The target is dihydrofolate reductase from a Bacteroidota bacterium.

Target sequence: MGKIILNLAISLDGFMADEAGGVDWLNDFLRPDEDYGMKDFFTQCGTAIMGSKTYEQTLSFNYWYGDMEGVVFTSKELPPLEGRTIHFVDGDPATIVKGLRKKHKDSWLVGGASLIAQFVNNHLLDELIVTVVPRLIGKGIGLCPDINEIQKLRLMENKRFDDGVVQLKYSIDH

Starting nanobody (VHH), numbered sequentially along the chain: QVQLVESGGGLVQVGGSLRLSCVVSGSSSFLYLMGWYRQAPGKRREMVADIFLFVLANYAGSVKGRFTISRDNAKKTSYLQMNNVKPEDTGVYYCRLKSDSDYWGQGTQVTVSS

The two are predicted to dock like this:
């Protein structure tokens, strides 16, 4: 019953980050009176899925995703975070996802870009939530730079916000 | 240099509310992780709440449901809303910023009285 959901912000011109991996263009949108539905999204999620670089970044901040369990795709030996249930896996993503779909709560595909491409290319991603921020940044790390074929999306929801943010929710049919 | 200045501390009665603010000045580093820690007399400094980008806020178990962290990156400000305070909430509250480096404020005293 659990879905595999990608949920991320992009610039209007399609970038997740600038060339240095920075997100300064998000500053005006990190504010107290609007969370773009993120609190509700995280309440529905029980597992955070990520690659090794994303996990290493999480370690550097000593931060974790609330009560979520972790699934980290890596061949490296990486340290755990105290008090967290984190599974380090070096296997076929399809096998791991099969187990995650049996859970009651959804799983959030955090990133990074290589793991996102693997999930898309192997038809493992169920939903895509894209928060489009009203900024043009010109260059950077694109949303899905390494997909191997055109994939069909079905629009499920769209929402505009007073600050010019637009949020789009798509399903991906297998 | 980067400086973190807390405000809003003081005396509050049991069951009352208090709002702490932390303003970041100096360097233009992106404000990735903002947090609040506290230290009671004779105890170690403990995490109260933190928040990273759009991502879920974390709370210490003892404050969950009573305290709320929020941020306003345009104003370089972090907030801690403290509701239904208890005597064990008494302590010095420190603002934290983690960006390229780990920065701390000087602290603000919160005293909960009966």
């Amino acid at each position: 019953m659990g879905k595999i959901i990608l949920n991320l912000a992009i610039s209007l011109d399609g970038f997740m980050a600038d060339e240095a991996g920075g997100v300064d263009w998000l500053n005006d949108f990190l504010r107290p009176d609007e969370d773009y539905g993120m609190k509700d999204f995280f309440t529905q999620c029980g597992t955070a899925i990520m690659g090794s670089k994303t996990y290493e970044q999480t370690l550097s901040f000593n931060y974790w995703y609330g009560d979520m369990e972790g699934v980290v795709f890596t061949s490296k030996e990486l340290p755990p975070l105290e008090g967290r249930t984190i599974h380090f896996v070096d296997g076929d993503p399809a096998t791991i996802v099969k187990g995650l779909r049996k859970k009651h709560k959804d799983s959030w595909l955090v990133g990074g870009a290589s793991l996102i491409a693997q999930f898309v290319n192997n038809h493992l991603l169920d939903e895509l939530i894209v928060t489009v921020v009203p900024r043009l940044i010109g260059k950077g790390i694109g949303l899905c730079p390494d997909i191997n074929e055109i994939q069909k999306l079905r629009l499920m929801e769209n929402k505009r916000f007073d600050d010019g943010v637009v949020q789009l929710k798509y399903s991906i049919d297998h | 240099q980067v400086q973190l200045v807390e405000s809003g501390g003081g005396l509050v009665q049991v069951g009352g509310s208090l709002r702490l603010s932390c303003v970041v000045s100096g360097s233009s580093s992106f404000l990735y992780l903002m947090g609040w820690y506290r230290q009671a007399p004779g105890k170690r400094r403990e995490m109260v709440a933190d928040i990273f980008l759009f991502v879920l806020a974390n709370y210490a178990g003892s404050v969950k449901g009573r305290f709320t962290i929020s941020r306003d990156n345009a104003k370089k400000t972090s907030y801690l809303q403290m509701n239904n305070v208890k005597p064990e909430d008494t302590g010095v509250y420190y603002c934290r910023l983690k960006s390229d480096s780990d920065y701390w404020g000087q602290g603000t005293q919160v005293t909960v009285s009966s």

All structures and binding effects described here are computed predictions, and none is an experimental measurement.

The first mutant combines D50G, F52W and F54L in the binder's CDR2 with R96Q in CDR3. All told, it is predicted to bind far more weakly than the starting design, which serves as the reference until a mutant improves on it. In that design, binder F52 rests on target F61 and Y63, binder F54 lies among target L26, F29, L30 and Y36, and the other two positions make only glancing contact. The mutant cannot be placed reliably on the target. Resizing both aromatic residues may spoil the fit, but no swap can be blamed individually.

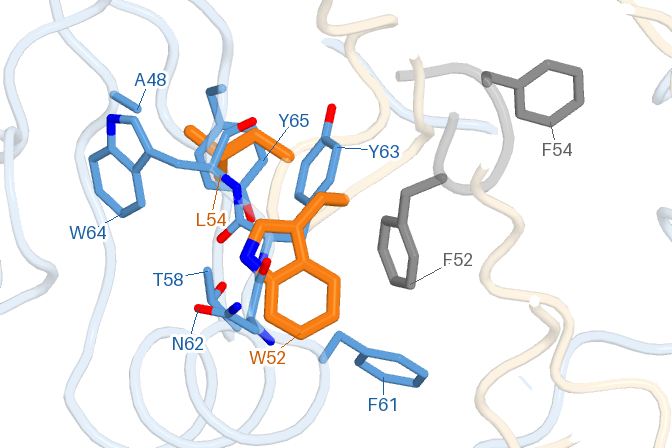
F54L and F52W are overlaid on the earlier pose near target F61, Y63 and W64, with old side chains gray, new ones orange and target residues blue. Dashes in these pictures mark polar contacts in a single prediction; the text goes by what most predictions agree on, which may be fewer bonds.

With M34V in place in CDR1, the binder is predicted to outperform the reference. Neither methionine nor valine makes lasting contact with the target here, so the effect is probably indirect: a shorter, branched side chain may change how the nearby loops settle. Binder F30 now reaches target L26, and binder L33 and D50 pack against target Y63, although binder N73 loses its hydrogen bond to target N27. M34V is carried forward.

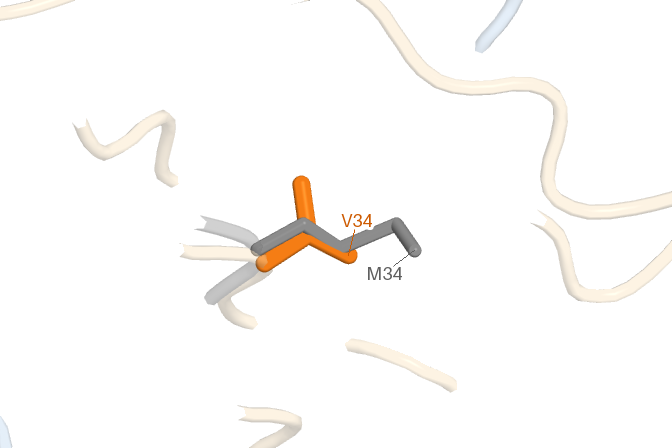
M34V is shown with no target residue near enough to draw.

Next we assess V55D in CDR2; the modelled binder falls far below the reference. Valine occupies a hydrophobic patch formed by target F42, Y63, Y65 and W108, and with aspartate no dependable binding pose emerges. The likely cost is stripping water from a charged group to bury it among aromatic rings. The reference keeps V55.

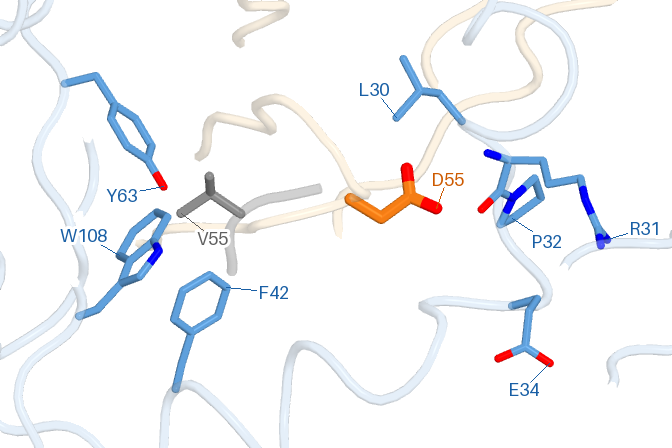
V55D is overlaid on the earlier pose near target F42, Y63 and W108.

Consider K98M in CDR3. It is predicted to hurt binding severely. The lysine lies against target F61, whereas the methionine mutant has no well-defined position on the target. Methionine can also pack against an aromatic ring, so that contact alone does not explain the loss. K98 stays.

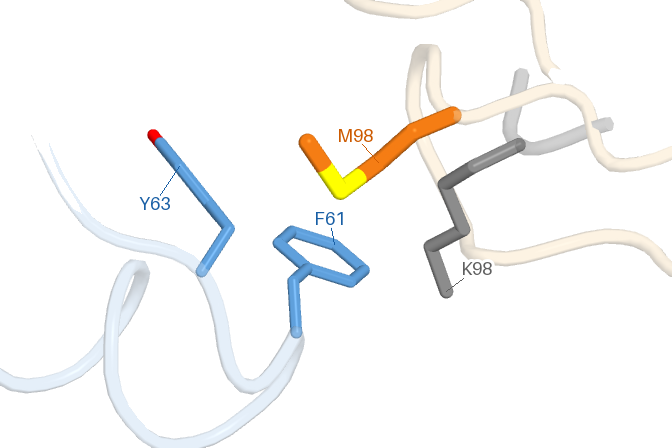
K98M is shown beside target F61 and Y63.

Here is the binder carrying L56P in CDR2, which is predicted to bind better than the reference. Proline retains the packing against target F42 and the hydrogen bond from the binder backbone to target Y63, and it also meets target M38. Its ring restricts the backbone and may hold the loop in a shape suited to this hydrophobic surface. The gain comes even though binder F30 leaves target L26 and binder N58 loses a hydrogen bond to the backbone of target G66. L56P joins M34V in the reference.

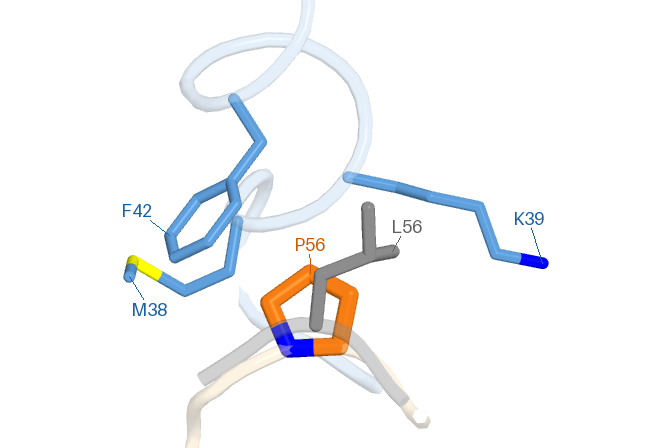
L56P is shown with target M38, K39 and F42.

The next mutant spans all three CDRs with Y32I, F52L, L53I and K98G. Taken together, these swaps give far weaker predicted binding. In the reference, binder Y32 hydrogen-bonds to the backbone of target V23, a residue that binder L53 also touches, while binder Y32, F52 and K98 gather around target F61. The mutant yields no trustworthy complex. Removing two rings and the long lysine side chain plausibly uncovers target F61, though the individual effects cannot be separated. All four swaps are dropped.

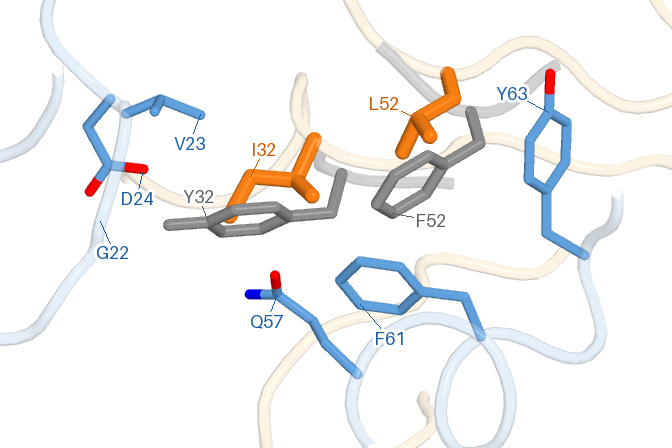
Y32I and F52L are shown with target V23, D24, F61 and Y63.

With D50S, F52L, F54M and N58D in CDR2, the binder is expected to underperform the reference. Binder L52 still meets target F61 and Y63, but S50 only grazes target N62 and Y63, and M54 lacks the phenylalanine's contact with target F29. Binder D58 gives up a hydrogen bond to target Y63 and gains a salt bridge to target R84. CDR1 also shifts, with L31 taking over some of the contacts of F30. The new salt bridge apparently cannot offset the other changes, and the reference stands.

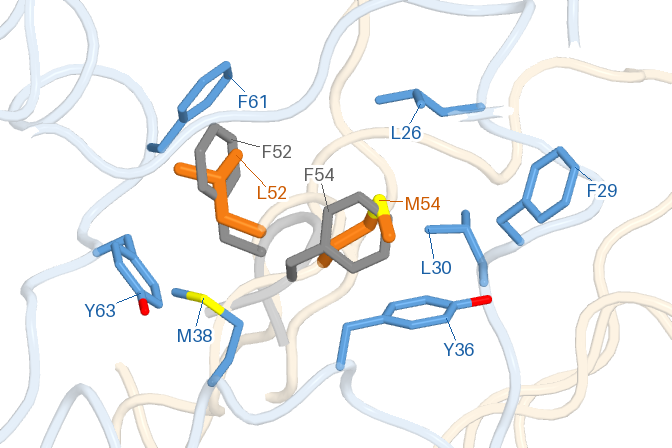
F54M and F52L are shown with target L26, F29, Y36, F61 and Y63.

We now assess F30L and Y32K in CDR1 together with V55L and P56I in CDR2; the binder is computed to underperform the reference. Binder L55 and I56 remain against target F42, and L55 extends to target W108. In CDR1, however, the smaller residue at position 30 no longer reaches target L30, and binder K32 keeps target F61 but loses the tyrosine's packing and hydrogen bond at target V23. These losses are a plausible cause, although no swap is tested alone. None is kept.

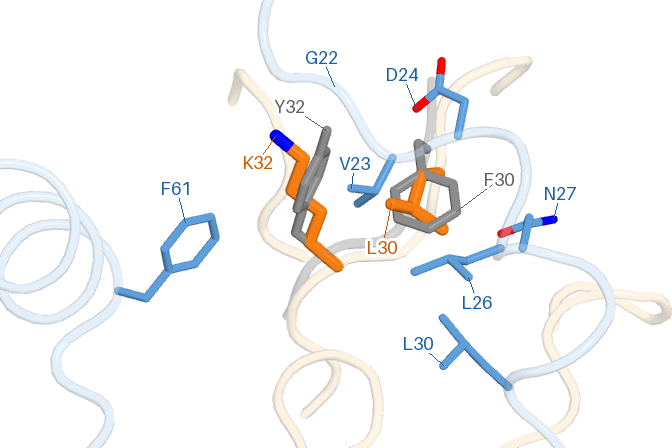
F30L and Y32K are shown with target V23, D24, N27, L30 and F61.

Let's turn to V55N in CDR2. It leaves predicted binding about the same. Valine packs against target F42, Y63 and Y65; asparagine keeps the F42 contact and hydrogen-bonds to Y63. Elsewhere, binder P56 reaches target K39, and binder R96 bonds to the backbone of target F61. Unlike the similarly shaped aspartate, a neutral amide seems acceptable here, perhaps because hydrogen bonding repays the lost packing. Without a clear gain, the reference retains valine.

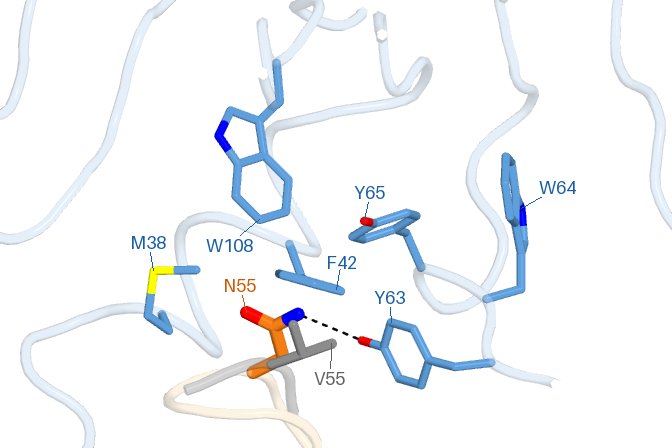
V55N is shown among target F42, Y63, Y65 and W108.

Now take the binder carrying F30R in CDR1 and F54V, V55L and P56W in CDR2, which is predicted to fall far short of the reference. Binder F30 ordinarily covers target V23, D24, N27 and L30, with binder F54 in the neighboring hydrophobic pocket and V55 and P56 against target F42. No convincing bound arrangement is found for the mutant. An underfilled pocket, a new charge or crowding by tryptophan could each contribute. The set is discarded.

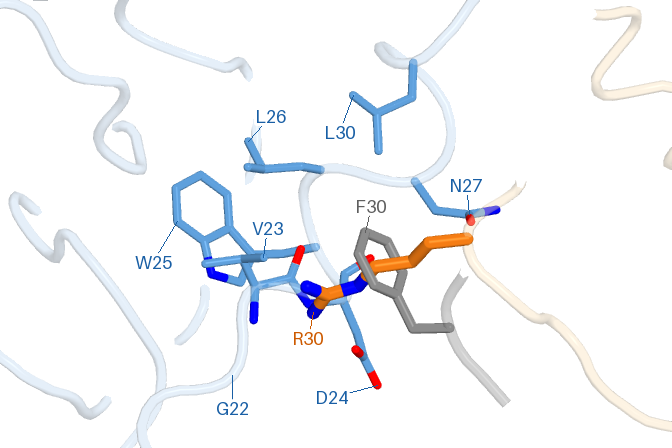
F30R is overlaid on the earlier pose near target V23, D24, N27 and L30.

All told, the mutant with F30L in CDR1 and F52Y, F54W and V55N in CDR2 is predicted to bind more strongly than the reference. Binder W54 keeps target L26 and Y36, extends to target A9, M38 and T131, and hydrogen-bonds to the backbone of target F29, while giving up packing on target F29 and L30. Tryptophan's larger ring and NH donor appear well suited to a hydrophobic pocket with an available backbone carbonyl. Binder Y52 preserves the packing against target F61 and Y63, and N55 again bonds to target Y63.

In CDR1, the new leucine hardly engages the target, but binder L31 settles against target V23 and L26, and binder S29 bonds to target N27. F54W is an attractive explanation for the gain, yet this mutant does not isolate it. All four swaps enter the reference.

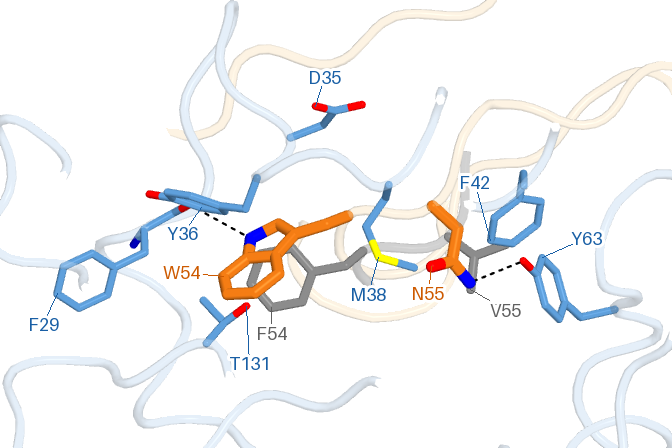
F54W and V55N are shown with target F29, Y36, M38, F42, Y63 and T131.

With L31P, Y52P, P56I and K98Y spread across its three CDRs, the binder is predicted to do far worse than the reference. The replaced residues cover much of the site: L31 meets target V23, D24 and L26, Y52 and K98 flank target F61, and P56 meets target K39 and F42. The mutant's placement is too uncertain to assign contacts. Adding two prolines while removing another may distort the loops, and the swaps are not retained.

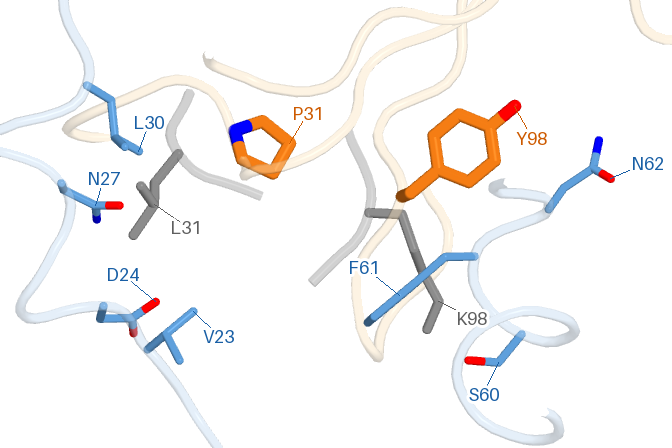
L31P and K98Y are shown with target V23, D24, S60 and F61.

We assess L31G alone in CDR1; the modelled binder underperforms the reference. Glycine has no side chain to replace leucine's packing against target V23, D24 and L26, and it merely brushes target N27 and L30. Some neighbors find new contacts, but binder Y32 loses its hydrogen bond to the backbone of target D24, and binder N73 its bond to target N27. The leucine probably both supplies hydrophobic surface and steadies the loop. It stays.

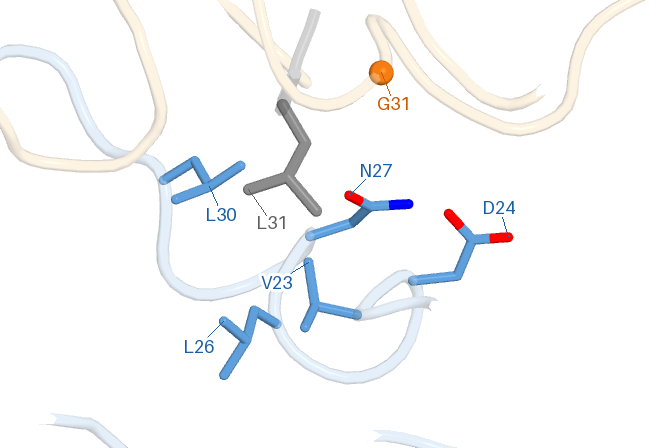
L31G is shown with target V23, D24, L26, N27 and L30.

Consider next N55R in CDR2. It is predicted to hurt binding. Arginine still touches target F42 but lacks asparagine's hydrogen bond to target Y63, and binder D50 also loses its packing on that tyrosine. Together with V55D, this suggests that the aromatic patch accommodates charge of either sign poorly, although arginine's length may matter too. N55 is retained.

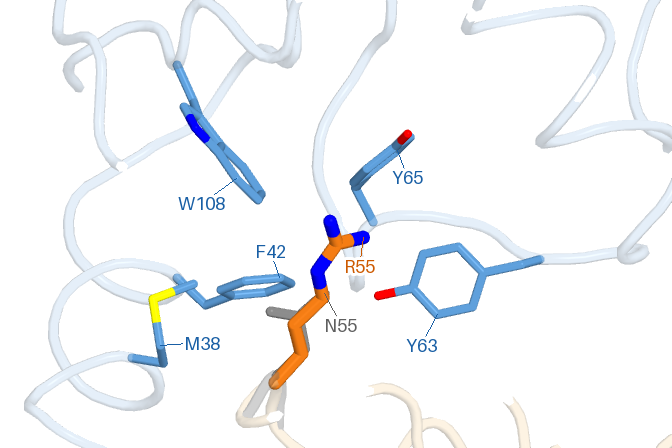
N55R is shown among target M38, F42, Y63, Y65 and W108.

Here the binder carries S29K, L31M and L33I in CDR1 and R96Y in CDR3, and it is expected to bind less well than the reference. Binder K29 loses the serine's hydrogen bond to target N27, M31 only skims the surface, and I33 keeps target F61 but not Y63. Binder R96 packs against target F61 and bonds to the backbone of target S60 and F61, whereas tyrosine makes no persistent contact. Added packing by binder L30 seems insufficient to repay these scattered losses, and the reference is unchanged.

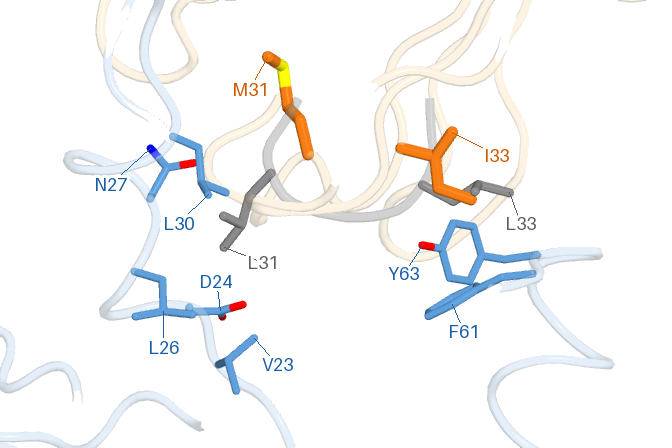
L31M and L33I are shown with target V23, L26, N27, F61 and Y63.

Overall, the mutant with S28G in CDR1, Y52F and W54F in CDR2 and K98P in CDR3 is predicted to bind about as well as the reference. Position 28 makes no sustained contact in either form. Binder F52 keeps only target Y63, and P98 still touches target F61. Binder F54 loses target A9, T131 and the backbone hydrogen bond, but regains packing on target F29 and L30. Thus neither W54 nor K98 appears indispensable in this combination, though gains and losses may cancel. The swaps are not adopted.

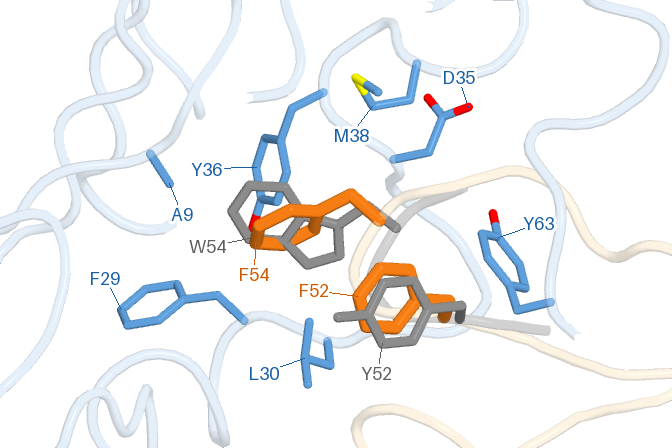
W54F and Y52F are shown with target A9, F29, L30, Y36, M38 and Y63.

With L30I and L33T in CDR1, W54F in CDR2 and R96E in CDR3, the binder is predicted to trail the reference by a wide margin. Binder F54 makes the same contacts as in the preceding mutant, which points toward the other swaps. Binder I30 reaches target N27, but T33 loses most of leucine's contact with target F61 and Y63, and E96 disengages. Glutamate cannot donate hydrogen bonds to backbone carbonyls as arginine does. A weakened hold around target F61 is therefore a reasonable inference, and the mutant is set aside.

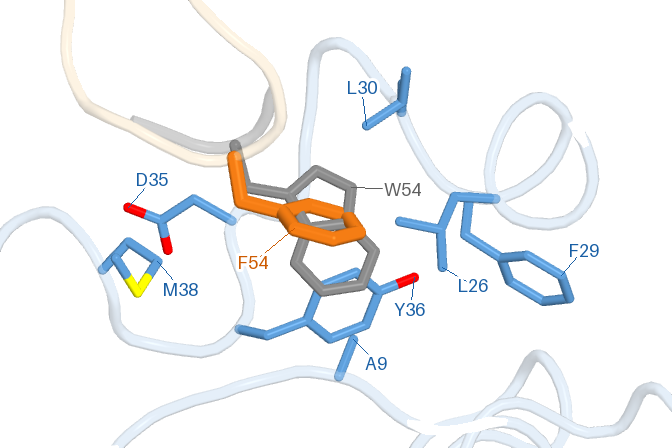
W54F is shown with target A9, L26, F29, L30, Y36 and M38.

We assess N58S in CDR2; the binder is computed to underperform the reference. Asparagine hydrogen-bonds to the backbone of target W64 and G66, while serine makes only marginal contact with them. Serine is also polar, but is probably too short to span the gap. N58 stays.

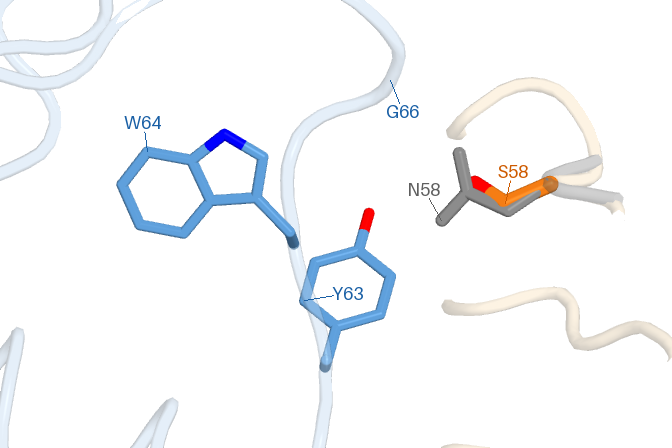
N58S is shown with target Y63, W64 and G66.

The best design overall carries F30L, M34V, F52Y, F54W, V55N and L56P. It is predicted to bind far better than the starting nanobody, and its interface is modelled with confidence.

Final sequence: QVQLVESGGGLVQVGGSLRLSCVVSGSSSLLYLVGWYRQAPGKRREMVADIYLWNPANYAGSVKGRFTISRDNAKKTSYLQMNNVKPEDTGVYYCRLKSDSDYWGQGTQVTVSS

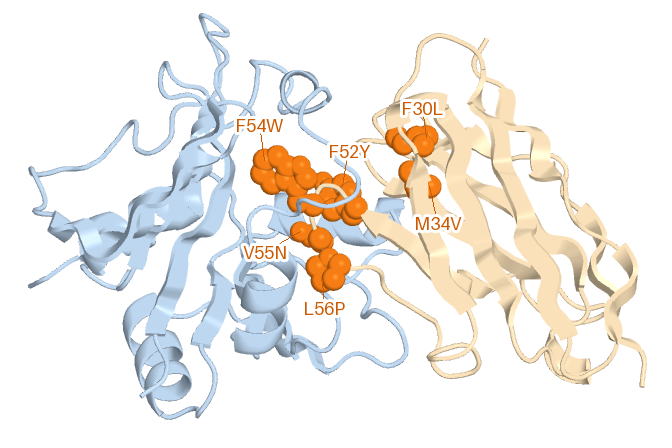
The whole final complex shows the target in pale blue and the binder in pale orange, with side chains that differ from the start as orange spheres.

Against this target, the predictions favor a large aromatic residue at binder position 54, in the pocket lined by target L26, Y36 and M38. Tryptophan adds reach and a hydrogen bond, although phenylalanine serves in some combinations. Beside it, they favor a compact, uncharged residue at 55, either valine or asparagine, and proline at 56 against target F42. Asparagine at 58 supplies the length to bond to the target backbone.

Around target F61 and Y63, the favored binders have leucine at 33, an aromatic ring at 52 and arginine at 96, though the evidence for these comes from combined swaps. Near target V23 and D24, they have leucine at 31 for packing and tyrosine at 32 for hydrogen bonding. Valine at 34 appears to help from outside the interface.

The predictions argue against charge at binder position 55, glycine at 31, serine at 58 and methionine in place of K98. They also disfavor combinations that strip the aromatic rings from 52 and 54 or remove the hydrogen bond donors of R96.